Mutations in a minibinder against a bacterial DUF488 domain-containing protein

The site on this bacterial DUF488 domain-containing protein poses a problem of mixed chemistry. On a mostly helical surface, a leucine, a valine and a tryptophan lie among glutamates and arginines. A binder has to cover the nonpolar groups while leaving their charged neighbours either a partner or access to water.

The target sequence is: MAIQLKRVYEPPEETDGERLLVDRLWPRGVRKDAVRLSGWLKDLAPSDELRRWFAHDCSRWLVFQERYRAELGAADKALLVQELARKARNQQITLLYAAHDQNRNNAVVLKEVVEEVIQPGG

The starting design, a helical minibinder of 74 residues, is: SEKERLMARYAQEIYDFFEANGATERQKREFRRIKRAGGVMAGLFHLYDQAGLNDAQEREFERLMVRLIEVRRQ

Computed backbone of the complex, before any changes:
């Protein structure tokens, strides 16, 4: 099964499967009754410190990725990543994020990390 | 390999940066412990988290780290 990334502001689709918000902060302007959220993975979002430091600064993207991967590697986070990977093997997952830059955001990194657990060594 | 040699060199340069900017003996011991357990990147980010760098030092760290990351990713 594949992990899809979608901006939280895009309309929900039935093919999205489990819709999981991966930002630490609730997205501005999003009504809870309209978002069709299956869960909020707040504990897998970047720390407040890392989020503030990155501040969507594209010059920090490479270092952000490594810092976030380090956070996800902590023992408690690693267990949550494994649980998400297990879900992704059995059903469609859509990770939702608010960031405007669709290529350089936390959801991109989380998807990669989860996929590495699903298919280790490759 | 050439990749492994470059990674070791660039990681050493980042370590030397922290040493030149006041890393204490305790911080260096912590680096070694964390590196052993979780690899050189984990150790270097630990030094960064403890260092309290000013803005200019922050930019230099970022520059050095980008070089290491680029080699690691090829």
């Amino acid at each position: 099964m594949a992990i899809q990334l979608k901006r939280v502001y895009e309309p929900p689709e039935e093919t999205d499967g489990e819709r999981l918000l991966v930002d630490r902060l609730w997205p501005r302007g999003v009504r809870k009754d309209a978002v069709r959220l299956s869960g909020w993975l707040k504990d897998l979002a970047p720390s407040d410190e890392l989020r503030r430091w990155f501040a969507h600064d594209c010059s920090r993207w490479l270092v952000f990725q490594e810092r976030y991967r380090a956070e996800l590697g902590a023992a408690d986070k690693a267990l949550l990543v494994q649980e998400l990977a297990r879900k992704a093997r059995n059903q469609q997952i859509t990770l939702l994020y608010a960031a405007h830059d669709q290529n350089r955001n936390n959801a991109v990194v989380l998807k990669e990390v989860v996929e590495e657990v699903i298919q280790p060594g490759g | 390999s050439e990749k492994e040699r470059l990674m070791a060199r660039y990681a050493q340069e980042i370590y030397d940066f922290f040493e030149a900017n006041g890393a204490t003996e305790r911080q260096k011991r912590e680096f070694r412990r964390i590196k052993r357990a979780g690899g050189v990147m984990a150790g270097l980010f630990h030094l960064y988290d403890q260092a309290g760098l000013n803005d200019a030092q922050e930019r230099e760290f970022e520059r050095l780290m980008v070089r290491l990351i680029e080699v690691r990713r090829q």

All structures and binding effects described here are computed predictions, and none is a measurement. Each candidate is made from, and compared with, the parent sequence, meaning the best design up to that point.

The first candidate carries Glu62→Trp in binder helix 4, where the glutamate lies against target Trp53 and forms a salt bridge with target Arg60. The mutation is predicted to make the design bind worse, and it is not kept. The variant cannot be placed reliably on the target, but a likely cost is the charge pair, which a neutral indole cannot make.

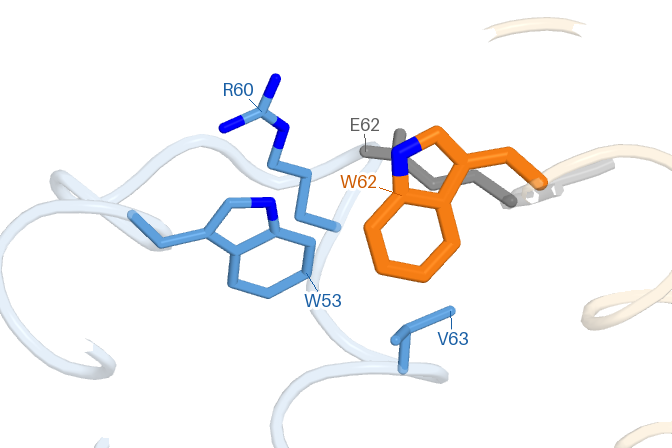
Binder mutation Glu62→Trp is shown with the old side chain in gray, the new one in orange, and target Trp53, Arg60 and Val63 in blue. Only one of the repeated predictions is pictured each time, with dashes for its possible hydrogen bonds; some don't hold up in repeat predictions, and the text doesn't count them.

Phe45→Arg, in binder helix 3, replaces a ring that rests on target Val63, Glu66 and Arg67. In this variant, predicted recognition of the target is far poorer than in the parent sequence. No dependable bound structure emerges. Arginine probably gives up a close nonpolar fit while bringing positive charge near target Arg67.

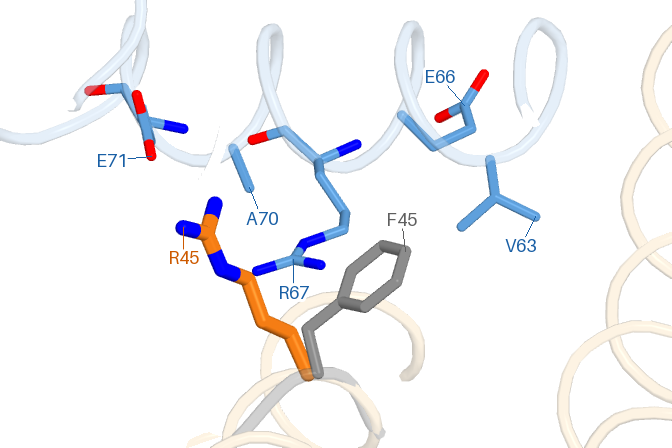
Phe45→Arg is overlaid on the parent's pose, beside target Val63, Glu66 and Arg67.

Met65→Tyr alters a helix 4 residue that contacts target Val63. The variant is predicted to be strongly affinity-lowering, and its position on the target is uncertain. A rigid aromatic ring may not fit the space that a flexible methionine fills.

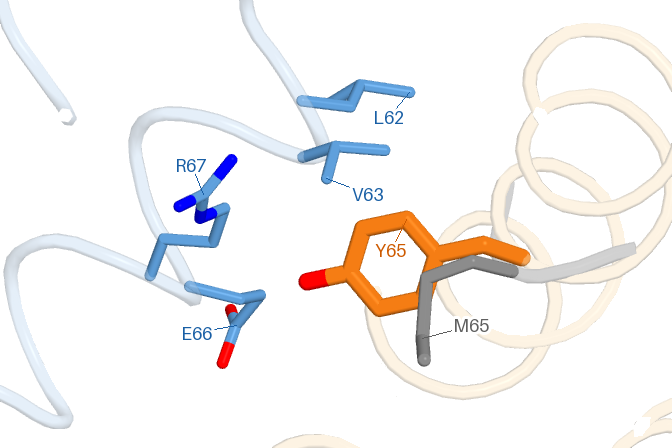
Met65→Tyr is superimposed on the parent's pose, with target Leu62, Val63, Glu66 and Arg67.

Glu58→Val, also in helix 4, replaces a carboxylate that hydrogen-bonds to target Trp53. The mutation makes the modelled binding worse. The new contacts are unresolved, though a valine side chain cannot accept a hydrogen bond, which may explain the loss.

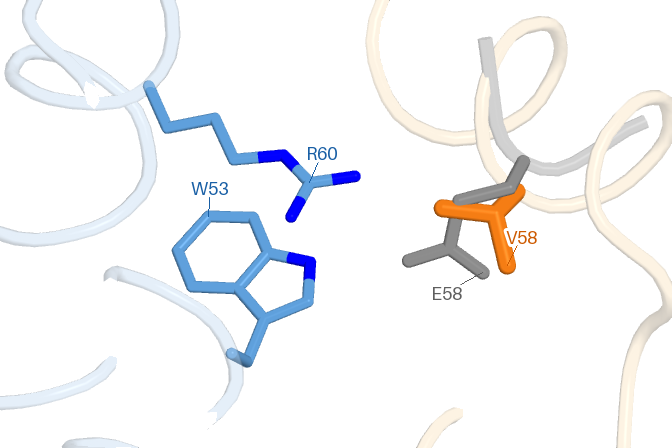
Glu58→Val is shown with target Trp53 and Arg60.

Gly38→Arg + Asp49→Ile changes two lightly engaged binder positions: Gly38 in helix 2 has no consistent target contact, and Asp49 in helix 3 only grazes target Arg67. Predicted recognition improves over the parent sequence, and both mutations are carried forward. Binder Arg38 hydrogen-bonds to the backbone of target Ala70 and lies against target Ala74, while binder Ile49 contacts target Glu49. Binder Tyr48 also switches its hydrogen bond from target Arg67 to target Trp53. The gain could come from a wider interface or from removing a negative charge near target Glu49, and neither mutation can be credited alone.

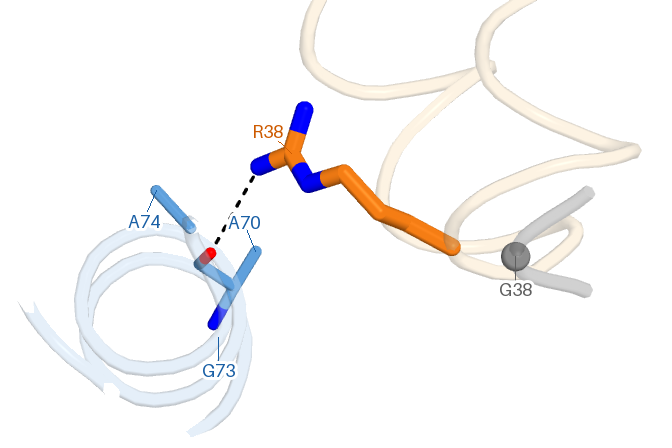
Gly38→Arg is shown with target Ala70, Gly73 and Ala74.

Ile69→Val shortens a helix 4 side chain nestled among target Leu62, Val63 and Glu66. The computed effect is a large drop in affinity, with no trustworthy model of the complex. Valine is just one carbon smaller, which suggests that this spot needs to be filled closely.

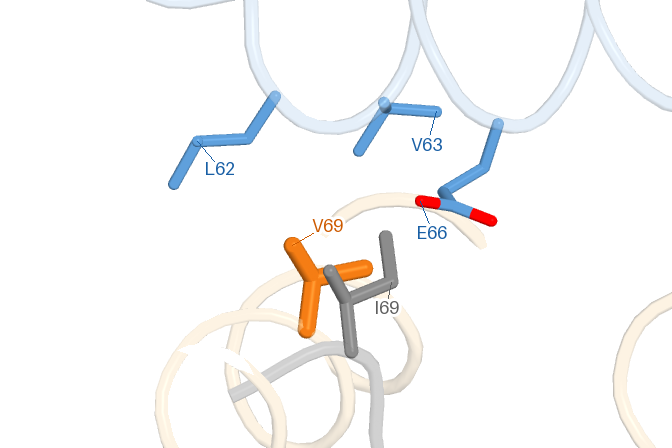
Ile69→Val is shown with target Leu62, Val63 and Glu66.

Phe45→Trp + Arg73→Ala enlarges the ring over target Val63, Glu66 and Arg67, and removes a helix 4 arginine that in this parent pairs with target Glu66. Together they are expected to make the design bind far worse. The bound arrangement is unclear, and crowding by the indole, loss of the salt bridge or both could be responsible.

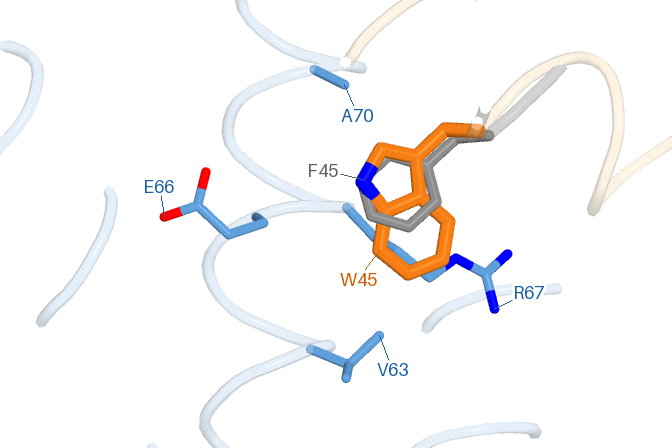
Phe45→Trp is overlaid on the parent's pose, near target Val63, Glu66, Arg67 and Ala70.

Phe45→Tyr + Ile69→Tyr puts phenols at two binder positions that both touch target Val63 and Glu66. Modelled recognition is much poorer than in the parent sequence, and the variant finds no convincing placement. Added bulk and hydroxyl groups may suit this patch badly, although the two effects cannot be separated.

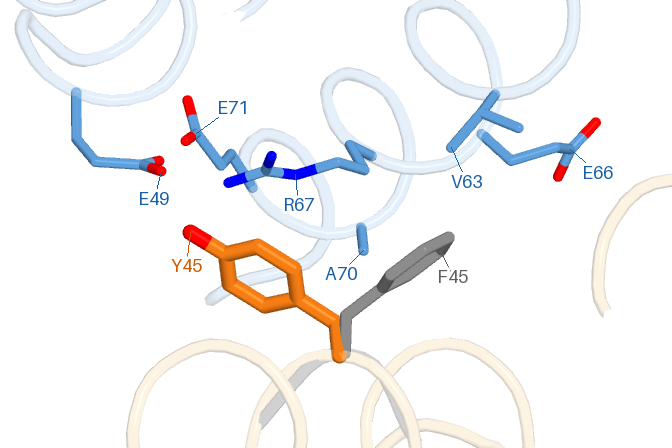
Phe45→Tyr is superimposed on the parent's pose, with target residues including Val63, Glu66 and Arg67.

Ile69→Lys introduces a charge where the binder's isoleucine meets target Leu62, Val63 and Glu66. The variant is predicted to be sharply affinity-lowering, and its contacts cannot be assigned. Lysine could in principle pair with the glutamate, but it probably covers the leucine and valine less well than a branched hydrocarbon does.

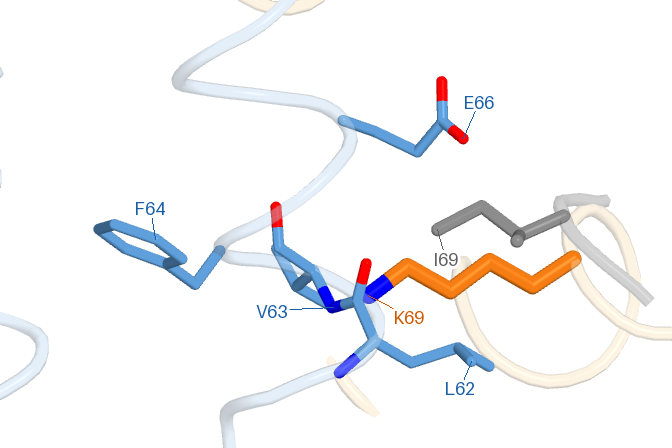
Ile69→Lys is overlaid on the parent's pose, beside target Leu62, Val63, Phe64 and Glu66.

Arg73→His changes only the binder arginine, with its salt bridge to target Glu66. The mutation makes predicted binding far worse and leaves the geometry of the complex in doubt. Histidine is shorter and mostly neutral, so it likely lacks both the reach and the charge for that pairing.

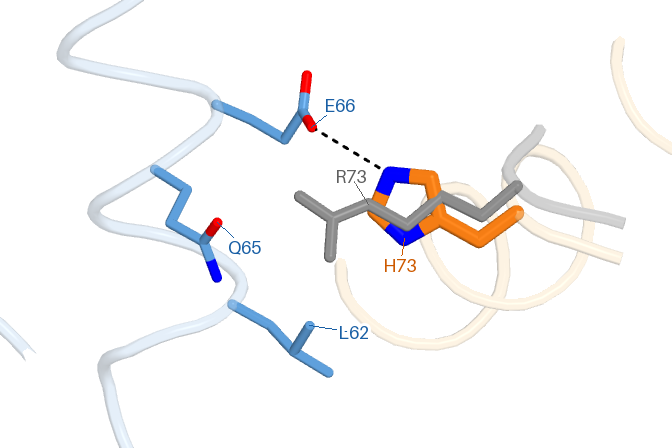
Arg73→His is shown with target Leu62, Gln65 and Glu66.

Glu62→Asp takes one methylene out of the binder side chain that pairs with target Arg60. In this variant, computed recognition falls far below that of the parent sequence, and no reliable complex is obtained. Taken with the tryptophan variant, this suggests that the position needs a negative charge held at glutamate's length.

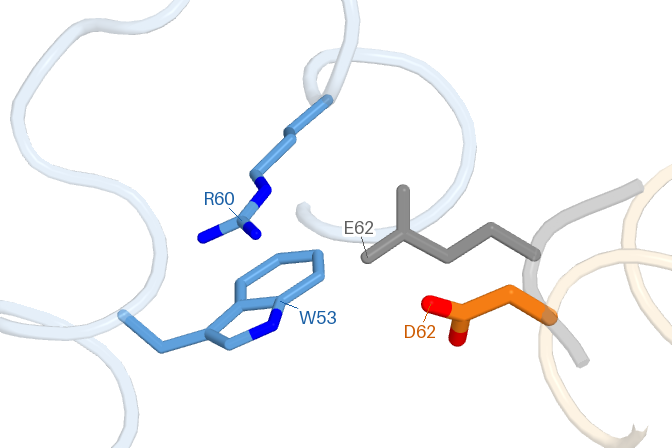
Glu62→Asp is shown with target Trp53 and Arg60.

Arg72→Lys exchanges one cation for another in helix 4, where the arginine forms a salt bridge with target Glu66. The variant is predicted to be strongly affinity-enhancing and becomes the parent sequence. Lysine makes the same salt bridge, so the contacts do not explain the gain.

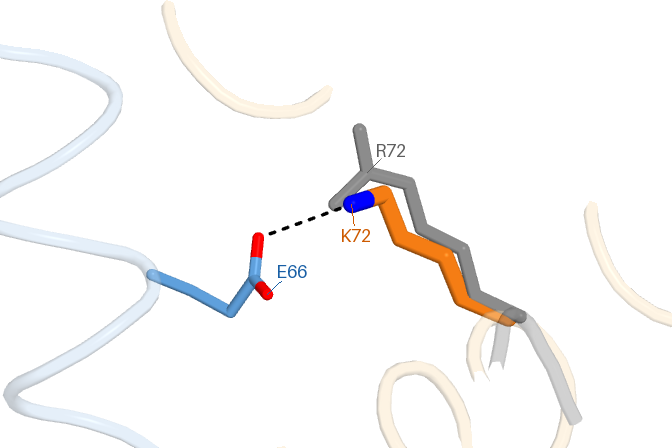
Arg72→Lys is shown with target Glu66.

Arg38→Phe + Arg73→Val replaces two binder arginines with nonpolar residues. In this parent, Arg38 engages target Ala74 and the backbone of target Ala70, while Arg73 rests on target Leu62, hydrogen-bonds to target Gln65 and pairs with target Glu66. The mutations are expected to make the design bind far worse. No bound structure can be trusted, but neither new side chain can form those polar links, and either loss may contribute.

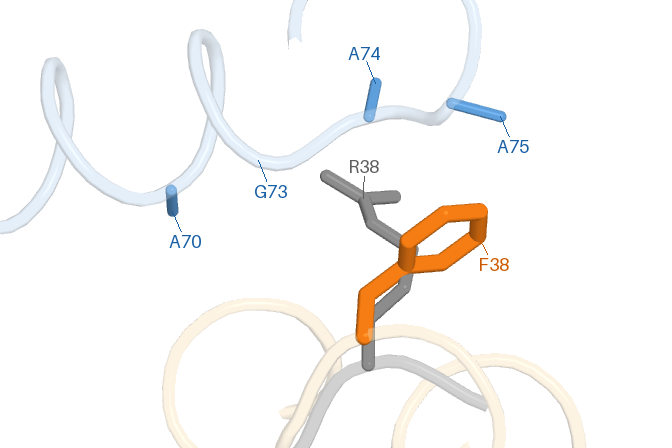
Arg38→Phe is shown with target Ala70, Gly73, Ala74 and Ala75.

Tyr48→Phe removes the hydroxyl from a helix 3 residue that hydrogen-bonds to target Trp53 and leans on target Arg67. Predicted recognition is improved over the parent sequence, and the mutation is kept. The phenyl ring now lies against both target residues. In addition, binder Glu58 gains a salt bridge with target Arg60, and binder Glu62 gains a hydrogen bond to target Trp53. Removing the hydroxyl may free the tryptophan to donate its hydrogen bond to a carboxylate instead.

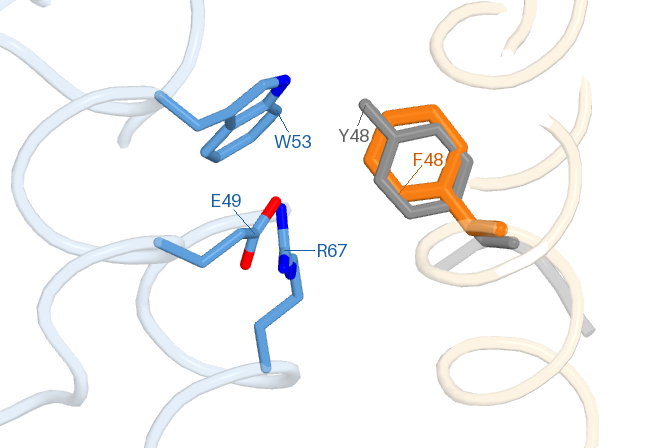
Tyr48→Phe is shown with target Glu49, Trp53 and Arg67.

Ile49→Val + Met65→Ala trims two binder side chains: Ile49 now only brushes target Glu49 and Arg67, and Met65 sits on target Val63. The pair is computed to be strongly affinity-lowering. Binder Val49 does contact target Glu49, but binder Ala65 scarcely reaches target Val63, and binder Phe45 loses contact with target Ala70. A gap at position 65 is a plausible cause, though this candidate does not isolate it.

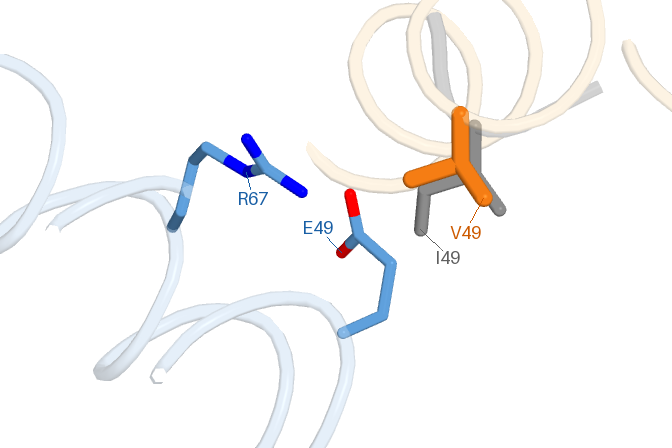
Ile49→Val is shown with target Glu49 and Arg67.

Ile69→Met puts an unbranched nonpolar chain where isoleucine touches target Leu62, Val63 and Glu66. The mutation makes modelled binding far worse, with no well-defined placement. Alongside the valine and lysine variants, it suggests that isoleucine's size and shape matter as well as its nonpolar character.

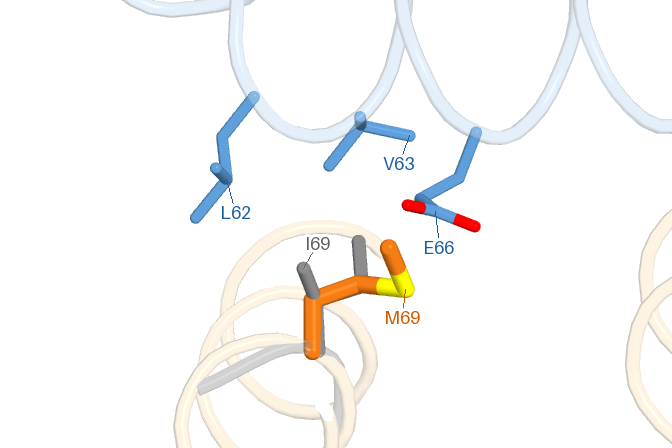
Ile69→Met is overlaid on the parent's pose, with target Leu62, Val63 and Glu66.

The best design overall carries Gly38→Arg + Tyr48→Phe + Asp49→Ile + Arg72→Lys. It is predicted to bind far better than the starting design, and its interface is modelled with confidence.

Its sequence is: SEKERLMARYAQEIYDFFEANGATERQKREFRRIKRARGVMAGLFHLFIQAGLNDAQEREFERLMVRLIEVKRQ

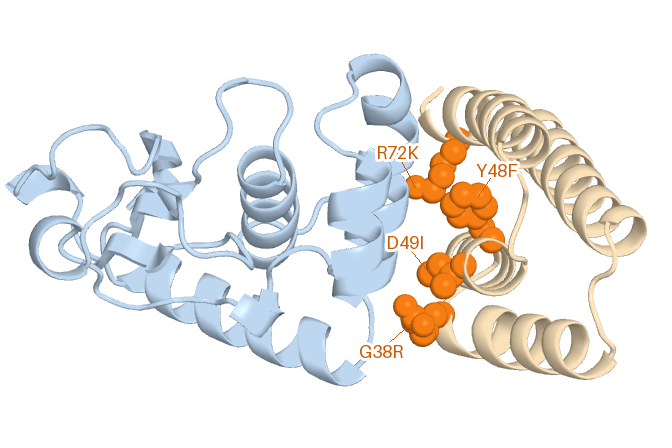
The whole final complex is shown with the target in pale blue, the binder in pale orange, and side chains that differ from the start as orange spheres.

For this target, the predictions favor a closely fitted nonpolar centre, with binder Phe45, Met65 and Ile69 gathered around target Val63. Binder Met41 and Val66 flank it, touching target Glu66 and Leu62 respectively. Binder position 48 does better as phenylalanine than as tyrosine against target Trp53 and Arg67.

Around that centre, they favor complementary charges of suitable length: binder Glu58 and Glu62 facing target Arg60, and binder Lys72 and Arg73 facing target Glu66. Binder Arg38, which reaches the target backbone at Ala70, and binder Ile49 are supported as a pair. The predictions argue against shrinking, enlarging or charging the central side chains, although some of that evidence comes from double mutations. They also argue against neutralizing the salt-bridge partners or shortening binder Glu62, even when its charge is preserved.